Interviewer: What surface does this antibody fragment cover?

Designer: It covers part of Filamin-A, an actin-crosslinking protein: a set of strands and their adjoining loops, where hydrophobic side chains lie beside charged ones. Every structure and outcome here is a computed prediction, with no experimental check.

Interviewer: The target sequence is: GAMPDGGAHKVRAGGPGLERAEAGVPAEFSIWTREAGAGGLAIAVEGPSKAEISFEDRKDGSCGVAYVVQEPGDYEVSVKFNEEHIPDSPFVVPVASPS

The starting heavy chain (HC) and light chain (LC) are: VH: QVQLPESGPRLVKPSETLSLTCSVSGESISSFNAHWTWIRQHPGKGLEWIGNIRHTGRTNYSPSLKTRLTISIDTSKNQFYLRLNSATAADTAVYYCARAEQVLLGFVYQHDVMDVWGQGTTVTVSS VL: DIVMTQSPLSLPVTPGEPASISCRSSQSLRFSNGNNYADWYLQKPGQSPQLLIYLASNRFSGVPDRFSGSGSGTYFTLKISRVEAEDVGVYYCMQDLQTPPTFGQGTKVEIK

Predicted structure:
Amino acid sequence: GAMPDGGAHKVRAGGPGLERAEAGVPAEFSIWTREAGAGGLAIAVEGPSKAEISFEDRKDGSCGVAYVVQEPGDYEVSVKFNEEHIPDSPFVVPVASPS
Amino acid sequence: QVQLPESGPRLVKPSETLSLTCSVSGESISSFNAHWTWIRQHPGKGLEWIGNIRHTGRTNYSPSLKTRLTISIDTSKNQFYLRLNSATAADTAVYYCARAEQVLLGFVYQHDVMDVWGQGTTVTVSS
Amino acid sequence: DIVMTQSPLSLPVTPGEPASISCRSSQSLRFSNGNNYADWYLQKPGQSPQLLIYLASNRFSGVPDRFSGSGSGTYFTLKISRVEAEDVGVYYCMQDLQTPPTFGQGTKVEIK
């Protein structure tokens, strides 16, 4: 259906941290906001344990995200722009036991 | 303006299933940042978190109750539910539903606060 | 589970006096982001709990500034600078660092 004019439908995220991760190991993904205009990004990682999250503003207009969780299990990674989920968010991420 | 009335039988017999409904009004239960939560308060004791559910159907349960507990959601009715099997006298309590709303910390939502509570419903487990 | 232990469990007060309630956790509530995951709730007589303080020291919207929270690690304090009659009720601290979130036993504040 039609998207609100908040720009979320124009934001994309991708990378291995949105597909799978390993407990105790940084999981990484990127966010591209170039076509969405001005607005606020927000990220959540929810699951059996709290996530340590770091954010890198890259010079090319993309954003790097890395997160670490300590417990295995299923997590949801949410990426929102102006309080709306971007396409495919929330991402369901299985987190494996450390190897 | 958001209200969360709880409903269900006030008396439950031992070994039967305790079943409650939380009816959400003033907001869609499909709110993206809300964790729809059950909490109980035992007579003369403090508060105990039971579990929550998101609009996607994903749940988190208290480990002590997990084997007997089901929380479910019906977005078309704007309701979520508590089922606790094999009730005992220890399940006698006032049951609350609550909305846990995420708080933004910089660019990250890492904390929920239970900012809206229902009025509570007393359930007694007794012969 | 993280155990939250409140002190005192009963606190008779005279309106206009300060009040202080402490809460100790069995493990540190400080996460790597620097936040302390301790919240405070008040349950007034005949009412549902209401949020007062989140993340140790942040007042929730609409909460009077006579309420303040402080502490880190394993020790947290809620202070009321000048108690008013409507402040009576049971105060609970809660941790939300680990599942399950857990509450202290409650501190009953009442007019003496």
């Amino acid at each position: 259906g039609a998207m609100p004019d908040g720009g979320a439908h124009k934001v994309r995220a991708g990378g291995p941290g949105l597909e799978r991760a390993e407990a105790g190991v940084p999981a990484e993904f990127s966010i591209w906001t170039r076509e969405a205009g001005a607005g606020g990004l927000a990220i959540a990682v929810e699951g059996p344990s709290k996530a340590e999250i770091s954010f890198e503003d890259r010079k090319d207009g993309s954003c790097g995200v890395a997160y670490v969780v300590q417990e295995p299990g299923d997590y949801e990674v949410s990426v929102k722009f102006n309080e709306e989920h971007i396409p495919d968010s929330p991402f369901v991420v299985p987190v494996a036991s450390p190897s | 303006q958001v209200q969360l009335p709880e409903s269900g039988p006030r008396l439950v017999k031992p070994s039967e299933t305790l079943s409650l409904t939380c009816s959400v009004s003033g907001e869609s239960i499909s709110s993206f940042n809300a964790h729809w939560t059950w909490i109980r308060q035992h007579p003369g004791k403090g508060l105990e978190w039971i579990g929550n559910i998101r609009h996607t159907g994903r749940t988190n349960y208290s480990p002590s109750l997990k084997t007997r507990l089901t929380i479910s959601i019906d977005t078309s009715k704007n309701q979520f539910y508590l089922r606790l099997n094999s009730a005992t006298a220890a399940d006698t309590a006032v049951y609350y539903c609550a909305r846990a709303e995420q708080v933004l910390l910089g660019f990250v939502y890492q904390h929920d606060v239970m900012d809206v509570w229902g009025q509570g419903t007393t359930v007694t487990v007794s012969s | 589970d993280i155990v939250m232990t409140q002190s005192p469990l009963s606190l008779p007060v005279t309106p206009g006096e300060p009040a202080s309630i402490s809460c100790r956790s069995s493990q540190s509530l400080r996460f790597s982001n620097g936040n302390n995951y301790a919240d405070w709730y008040l349950q007034k007589p005949g009412q549902s709990p209401q949020l007062l303080i989140y993340l140790a020291s942040n007042r929730f919207s609409g909460v009077p500034d006579r309420f303040s929270g402080s502490g880190s690690g394993t020790y947290f304090t809620l202070k009321i600078s000048r108690v008013e009659a409507e402040d009576v009720g049971v105060y609970y601290c809660m941790q939300d660092l680990q599942t399950p979130p857990t509450f202290g036993q409650g501190t009953k504040v009442e007019i003496k």

How do we name residues?

Designer: Numbering runs sequentially along each chain, without an antibody scheme. Binder residues carry HC or LC; the rest are the target's. Each candidate is built on, and compared with, the best design so far, called the template.

Interviewer: Take HC p.Phe107Val, in CDR-H3. The phenylalanine rests against Phe55 and makes a backbone hydrogen bond with Ile43.

Designer: It comes out ahead in the prediction and becomes the template. Valine keeps those contacts, although HC Gln110 loses its hydrogen bonds to Lys50 and Ala51. Beta-branched residues favor an extended backbone, which may suit pairing with a target strand.

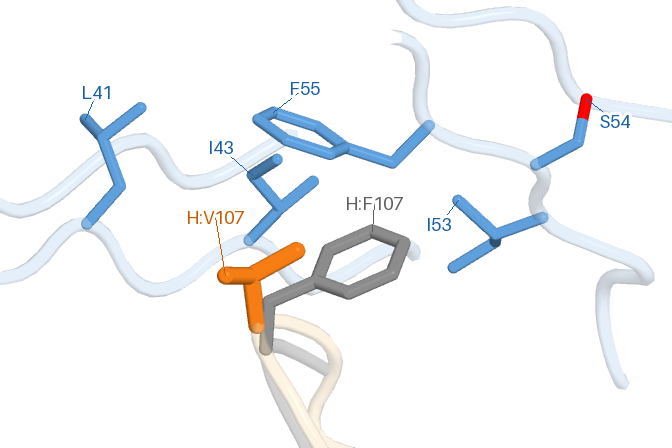
HC p.Phe107Val beside Leu41, Ile43 and Phe55, with the old side chain gray, the new one orange and target residues blue. Throughout, dashed lines are the polar contacts of just the one model drawn; the text goes by what most predictions agree on, which may be fewer bonds.

Interviewer: What about HC p.His35Ile + HC p.Val107Pro? The CDR-H1 histidine hydrogen-bonds to Glu46, and the valine holds Ile43 and Phe55.

Designer: Predicted affinity is far lower. The isoleucine only grazes Glu46, while proline retains the valine's contacts and HC Thr56 gains a hydrogen bond to Glu76. Proline's rigid ring and missing amide hydrogen could strain the strand pairing, but the mutations aren't separated.

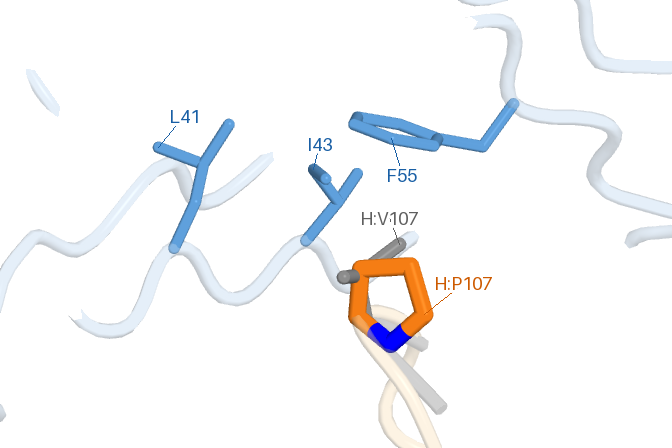
HC p.Val107Pro with Leu41, Ile43 and Phe55.

Interviewer: And HC p.Val108Ile + LC p.Gln98Lys? The valine sits against Ile53; the CDR-L3 glutamine has no lasting target contact.

Designer: This is a better predicted binder, and both mutations enter the template. Isoleucine stays on Ile53, the lysine finds no stable partner, and HC His35 loses its hydrogen bond to Glu46. A larger hydrophobic side chain may fill the space better, though either mutation could be responsible.

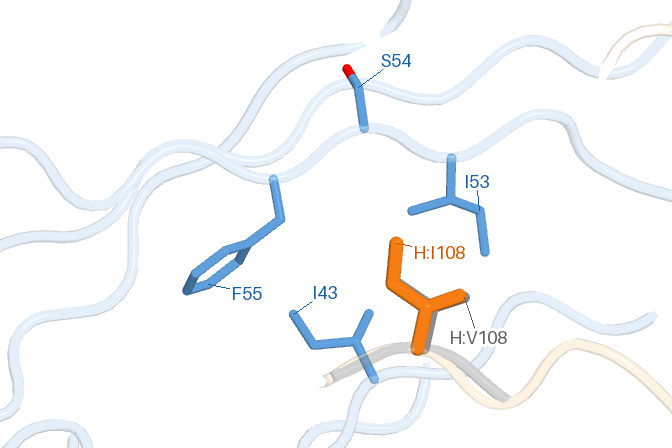
HC p.Val108Ile with Ile43, Ile53, Ser54 and Phe55.

Interviewer: How does HC p.His35Asn + HC p.Tyr109Phe fare? The histidine now only brushes Glu46. The tyrosine lies over Ala42 and Ala44, its backbone bonded to Ile43.

Designer: It falls behind in the prediction. Both replacements keep the old contacts, and HC Arg54 even gains a salt bridge to Glu76, so the contacts don't explain the drop. The tyrosine's hydroxyl or the histidine's ring might matter.

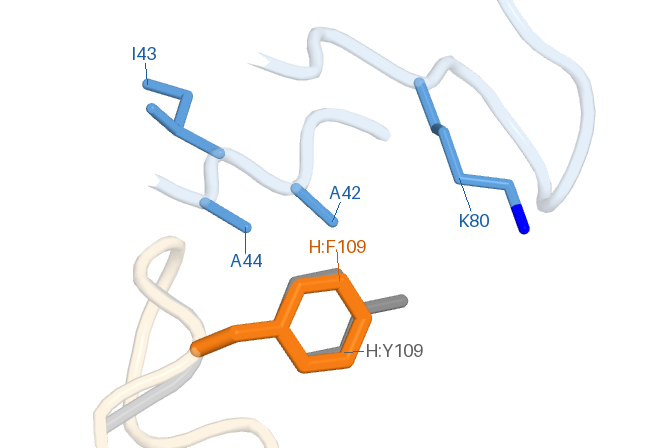
HC p.Tyr109Phe with Ala42, Ile43, Ala44 and Lys80.

Interviewer: Consider HC p.His35Ile + LC p.Thr99Leu. The histidine skims Glu46, and the CDR-L3 threonine has no steady partner.

Designer: Predicted affinity is about the same, so the template stays. Isoleucine just reaches Glu46, and leucine just reaches Pro48. HC Thr56 gains a hydrogen bond to Glu76 and HC Arg58 a salt bridge to Asp74, but LC Leu97 comes off Lys50. Those shifts may cancel.

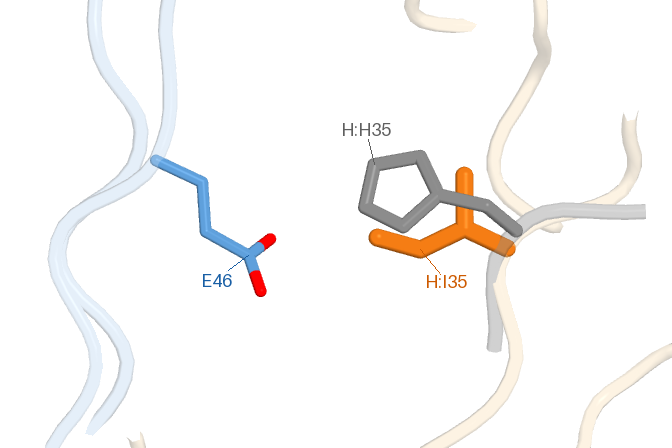
HC p.His35Ile with Glu46.

Interviewer: In CDR-H2, what of HC p.Arg54Lys + HC p.Thr56Ser? The arginine forms a salt bridge with Glu46; the threonine hardly meets Glu76.

Designer: The candidate is level with the template and isn't kept. Lysine bridges to Glu46 and Glu76, while serine remains marginal. Either positive side chain seems to suit this acidic patch.

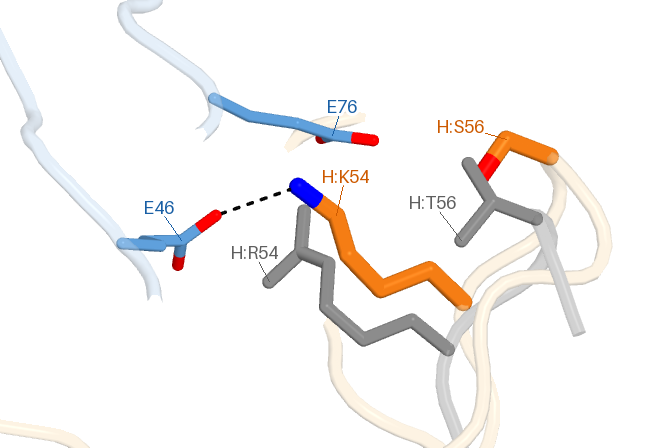
HC p.Arg54Lys + HC p.Thr56Ser with Glu46 and Glu76.

Interviewer: And HC p.Asn33Ala + HC p.Arg54Lys? The CDR-H1 asparagine hydrogen-bonds to Lys80, and the arginine pairs with Glu46.

Designer: The prediction hardly moves, and the template stands. Lysine preserves the Glu46 bridge, while alanine loses touch with the target. The asparagine's bond may be worth little, since water can satisfy such polar groups too.

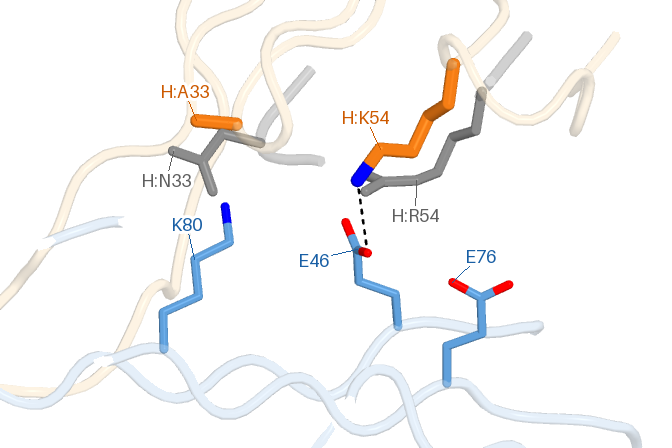
HC p.Asn33Ala + HC p.Arg54Lys with Glu46, Glu76 and Lys80.

Interviewer: What happens with HC p.His35Phe + LC p.Leu97Gly? The histidine is barely in reach of Glu46, and the CDR-L3 leucine leans on Lys50.

Designer: That gives a poorer predicted binder. Phenylalanine presses against Glu46, and glycine nearly loses Lys50. LC Phe31 leaves Ala51, though contacts appear elsewhere, including a salt bridge from LC Asp96 to Lys50. An aromatic ring crowding a carboxylate could be costly, as could a loop loosened by glycine.

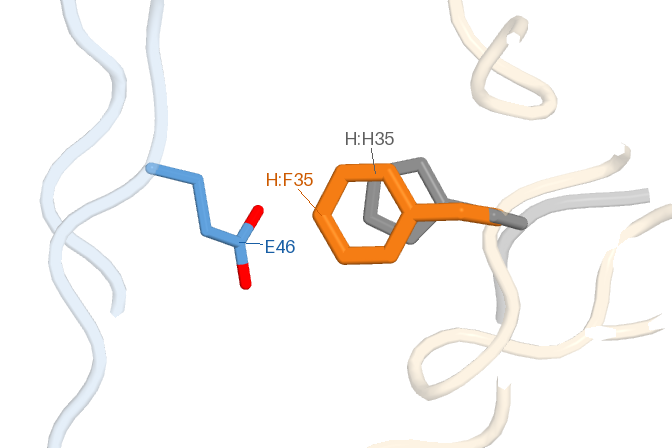
HC p.His35Phe with Glu46.

Interviewer: Take HC p.His111Asn + LC p.Phe31Leu. The CDR-H3 histidine makes no consistent contact; the CDR-L1 phenylalanine covers Lys50 and Ala51.

Designer: Predicted affinity is higher, and this becomes the template. Leucine lies against Lys50 and Glu52, and asparagine grazes Lys50. Hydrogen bonds form from HC His35 to Glu46 and from the LC Ser32 backbone to Glu52, and HC Arg54 bridges to Glu76. The smaller residues may let the loops settle closer, though neither can be credited alone.

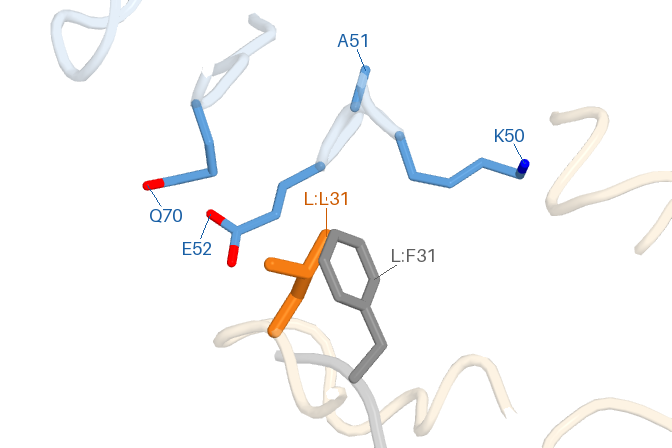
LC p.Phe31Leu with Lys50, Ala51, Glu52 and Gln70.

Interviewer: What about HC p.Ile108Arg + LC p.Tyr37Arg? The isoleucine rests on Ile53, and the CDR-L1 tyrosine on Lys50.

Designer: It comes out far behind, and the prediction can't place the binder reliably, so there are no new contacts to describe. In the old arrangement, one arginine would bring charge to a hydrophobic spot and the other would face a positive lysine. Either could be disruptive.

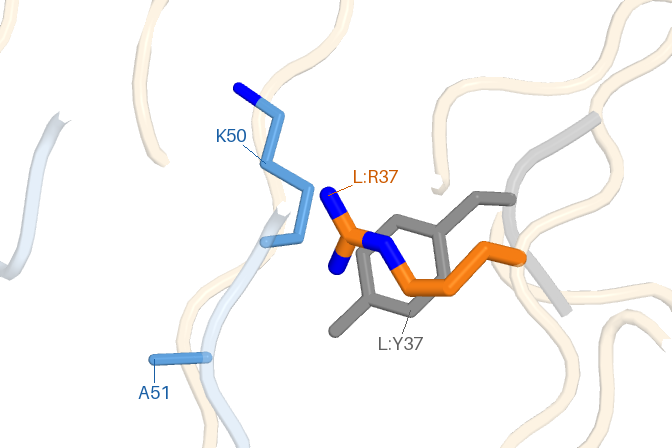
LC p.Tyr37Arg with Lys50 and Ala51.

Interviewer: And LC p.Ser32Arg + LC p.Leu97Tyr? The serine hydrogen-bonds to Glu52 through backbone and side chain; the leucine's backbone bonds to that of Lys50.

Designer: Predicted affinity drops. The backbone bonds survive, but arginine lies against Glu52 without forming a salt bridge or replacing the serine's side-chain bond. LC Thr99 also loses its packing against Pro48. The extra bulk may shift the light-chain loops.

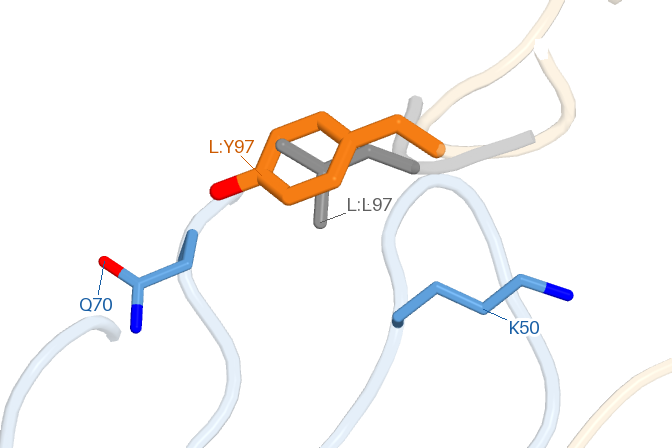
LC p.Leu97Tyr with Lys50 and Gln70.

Interviewer: How about HC p.Arg54Lys + LC p.Pro101Asp? The arginine now bridges Glu46 and Glu76, while the CDR-L3 proline has no regular target contact.

Designer: It is an equally good predicted binder, near enough, and isn't adopted. Lysine holds only Glu46, and aspartate finds no partner. That suggests the extra bridge to Glu76 is dispensable.

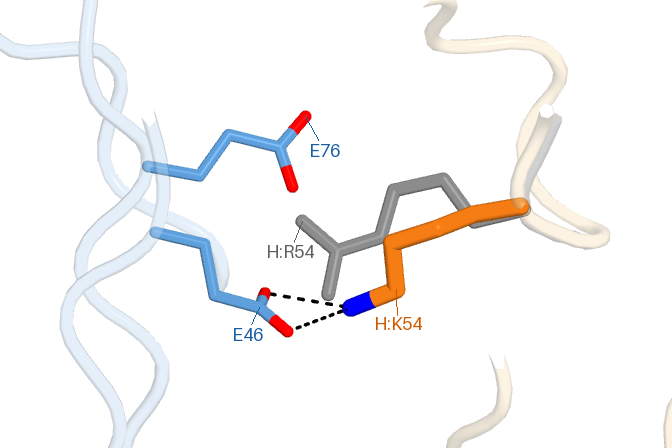
HC p.Arg54Lys with Glu46 and Glu76.

Interviewer: Consider HC p.Val107Ser + HC p.Tyr109Arg. Valine touches Leu41 and Phe55, tyrosine covers Ala42 and Ala44, and both pair with the Ile43 backbone.

Designer: This is a much poorer predicted binder. The backbone pairing persists, but serine trades hydrophobic packing for a hydrogen bond to the Leu41 backbone. Arginine keeps Ala44, loses Ala42 and bridges to Glu83, while approaching the like charge of Lys80. The new polar bonds apparently can't repay the lost packing and possible repulsion.

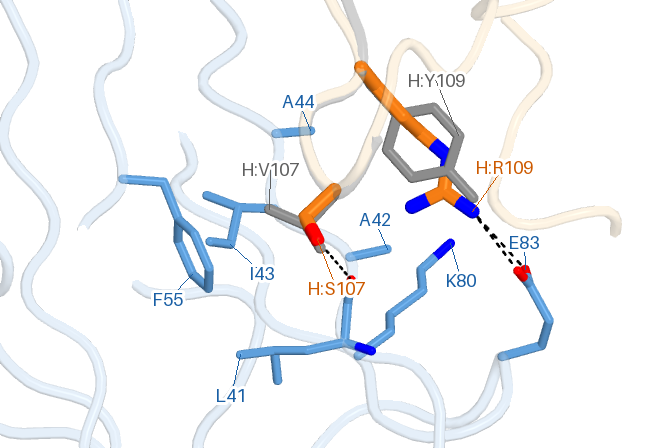
HC p.Val107Ser + HC p.Tyr109Arg with Leu41, Ala42, Ala44, Phe55, Lys80 and Glu83.

Interviewer: What does HC p.His35Ile + LC p.Thr99Leu do on this template? Here the histidine hydrogen-bonds to Glu46, and the threonine sits against Pro48, backbone bonded to backbone.

Designer: Here it comes out ahead in the prediction, and both mutations are carried forward. Leucine keeps the threonine's contacts, isoleucine only brushes Glu46, and HC Arg54 loses its Glu76 bridge. The same pair made no difference earlier. With this loop already against Pro48, a more hydrophobic side chain may now pay off, though that isn't isolated.

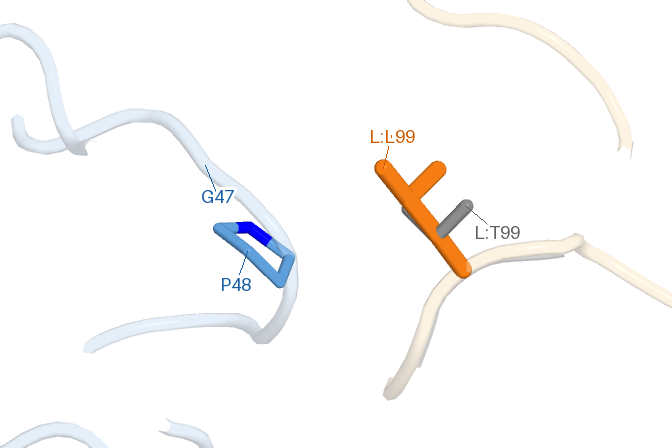
LC p.Thr99Leu with Gly47 and Pro48.

Interviewer: And HC p.Arg58Thr + HC p.Leu105Asp? The CDR-H2 arginine lies along Glu76 and forms a salt bridge with it; the CDR-H3 leucine has no settled contact.

Designer: Predicted affinity is lower. Threonine offers Glu76 only a hydrogen bond, aspartate gains no partner, and LC Lys98 loses its contact with Gln70. The missing charge pair is a plausible cause, but aspartate might also disturb its loop.

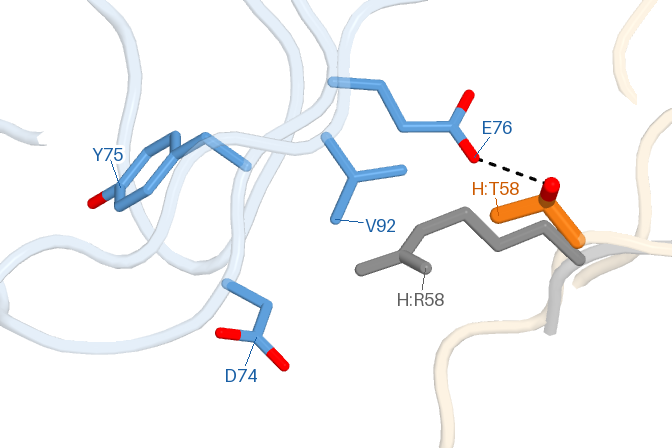
HC p.Arg58Thr with Asp74, Tyr75, Glu76 and Val92.

Interviewer: What about LC p.Asp96Leu alone? This CDR-L3 aspartate holds Lys50 by a salt bridge and a backbone hydrogen bond.

Designer: The prediction puts it behind the template. Leucine merely rests against Lys50, as LC Leu97 now does too, and HC Phe32 loses a backbone hydrogen bond to Lys80. Nonpolar contact seems a poor substitute for a charge partner here.

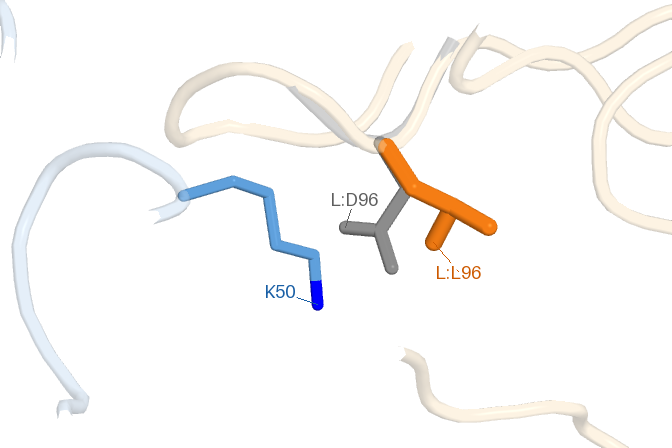
LC p.Asp96Leu with Lys50.

Interviewer: And HC p.Asn33Ala + HC p.Thr56Ser? The asparagine now scarcely reaches Lys80, and the threonine has no persistent contact.

Designer: Predicted affinity is essentially unchanged, and the template stays. Neither replacement engages the target steadily, consistent with both positions being peripheral.

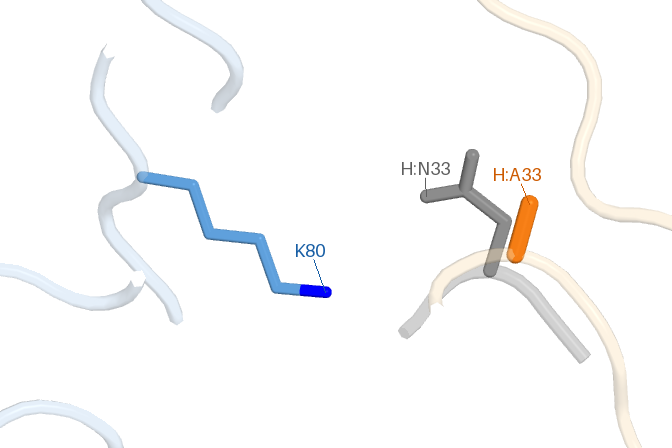
HC p.Asn33Ala with Lys80.

Interviewer: Which design is best overall?

Designer: The one carrying HC p.His35Ile + HC p.Phe107Val + HC p.Val108Ile + HC p.His111Asn + LC p.Phe31Leu + LC p.Gln98Lys + LC p.Thr99Leu. It is a far better predicted binder than the start, with a confidently modelled interface.

Its sequences are: VH: QVQLPESGPRLVKPSETLSLTCSVSGESISSFNAIWTWIRQHPGKGLEWIGNIRHTGRTNYSPSLKTRLTISIDTSKNQFYLRLNSATAADTAVYYCARAEQVLLGVIYQNDVMDVWGQGTTVTVSS VL: DIVMTQSPLSLPVTPGEPASISCRSSQSLRLSNGNNYADWYLQKPGQSPQLLIYLASNRFSGVPDRFSGSGSGTYFTLKISRVEAEDVGVYYCMQDLKLPPTFGQGTKVEIK

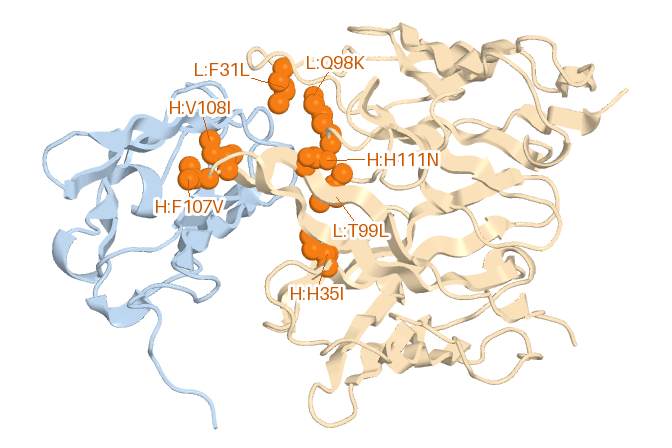
The whole final complex, with the target pale blue, the binder pale orange and side chains that differ from the start as orange spheres.

Interviewer: So what does this target want from a binder?

Designer: The predictions favor a CDR-H3 that pairs with the Ile43 backbone and presents hydrophobic side chains: HC Val107 against Leu41 and Phe55, HC Ile108 along Ile53 to Phe55, and HC Tyr109 and HC Leu104 over Ala42.

Around Lys50, they favor the negative charge of LC Asp96, with LC Leu31 and LC Tyr37 packed alongside and the LC Leu97 backbone bonded to it. Nearby, small LC Ser32 meets Glu52, LC Leu99 covers Pro48, and LC Lys98 ends up bridging to Glu71. The other acidic patch suits positive partners: arginine or lysine at HC 54 for Glu46, and HC Arg58 for Glu76. HC 33 and HC 56 tolerate smaller residues.

Avoid proline, polar or charged replacements in the hydrophobic CDR-H3 stretch, positive charges facing Lys50 or Lys80, and loss of the charge partner for Lys50. Most of this evidence comes from paired mutations, so the predictions support the overall pattern more firmly than any single residue.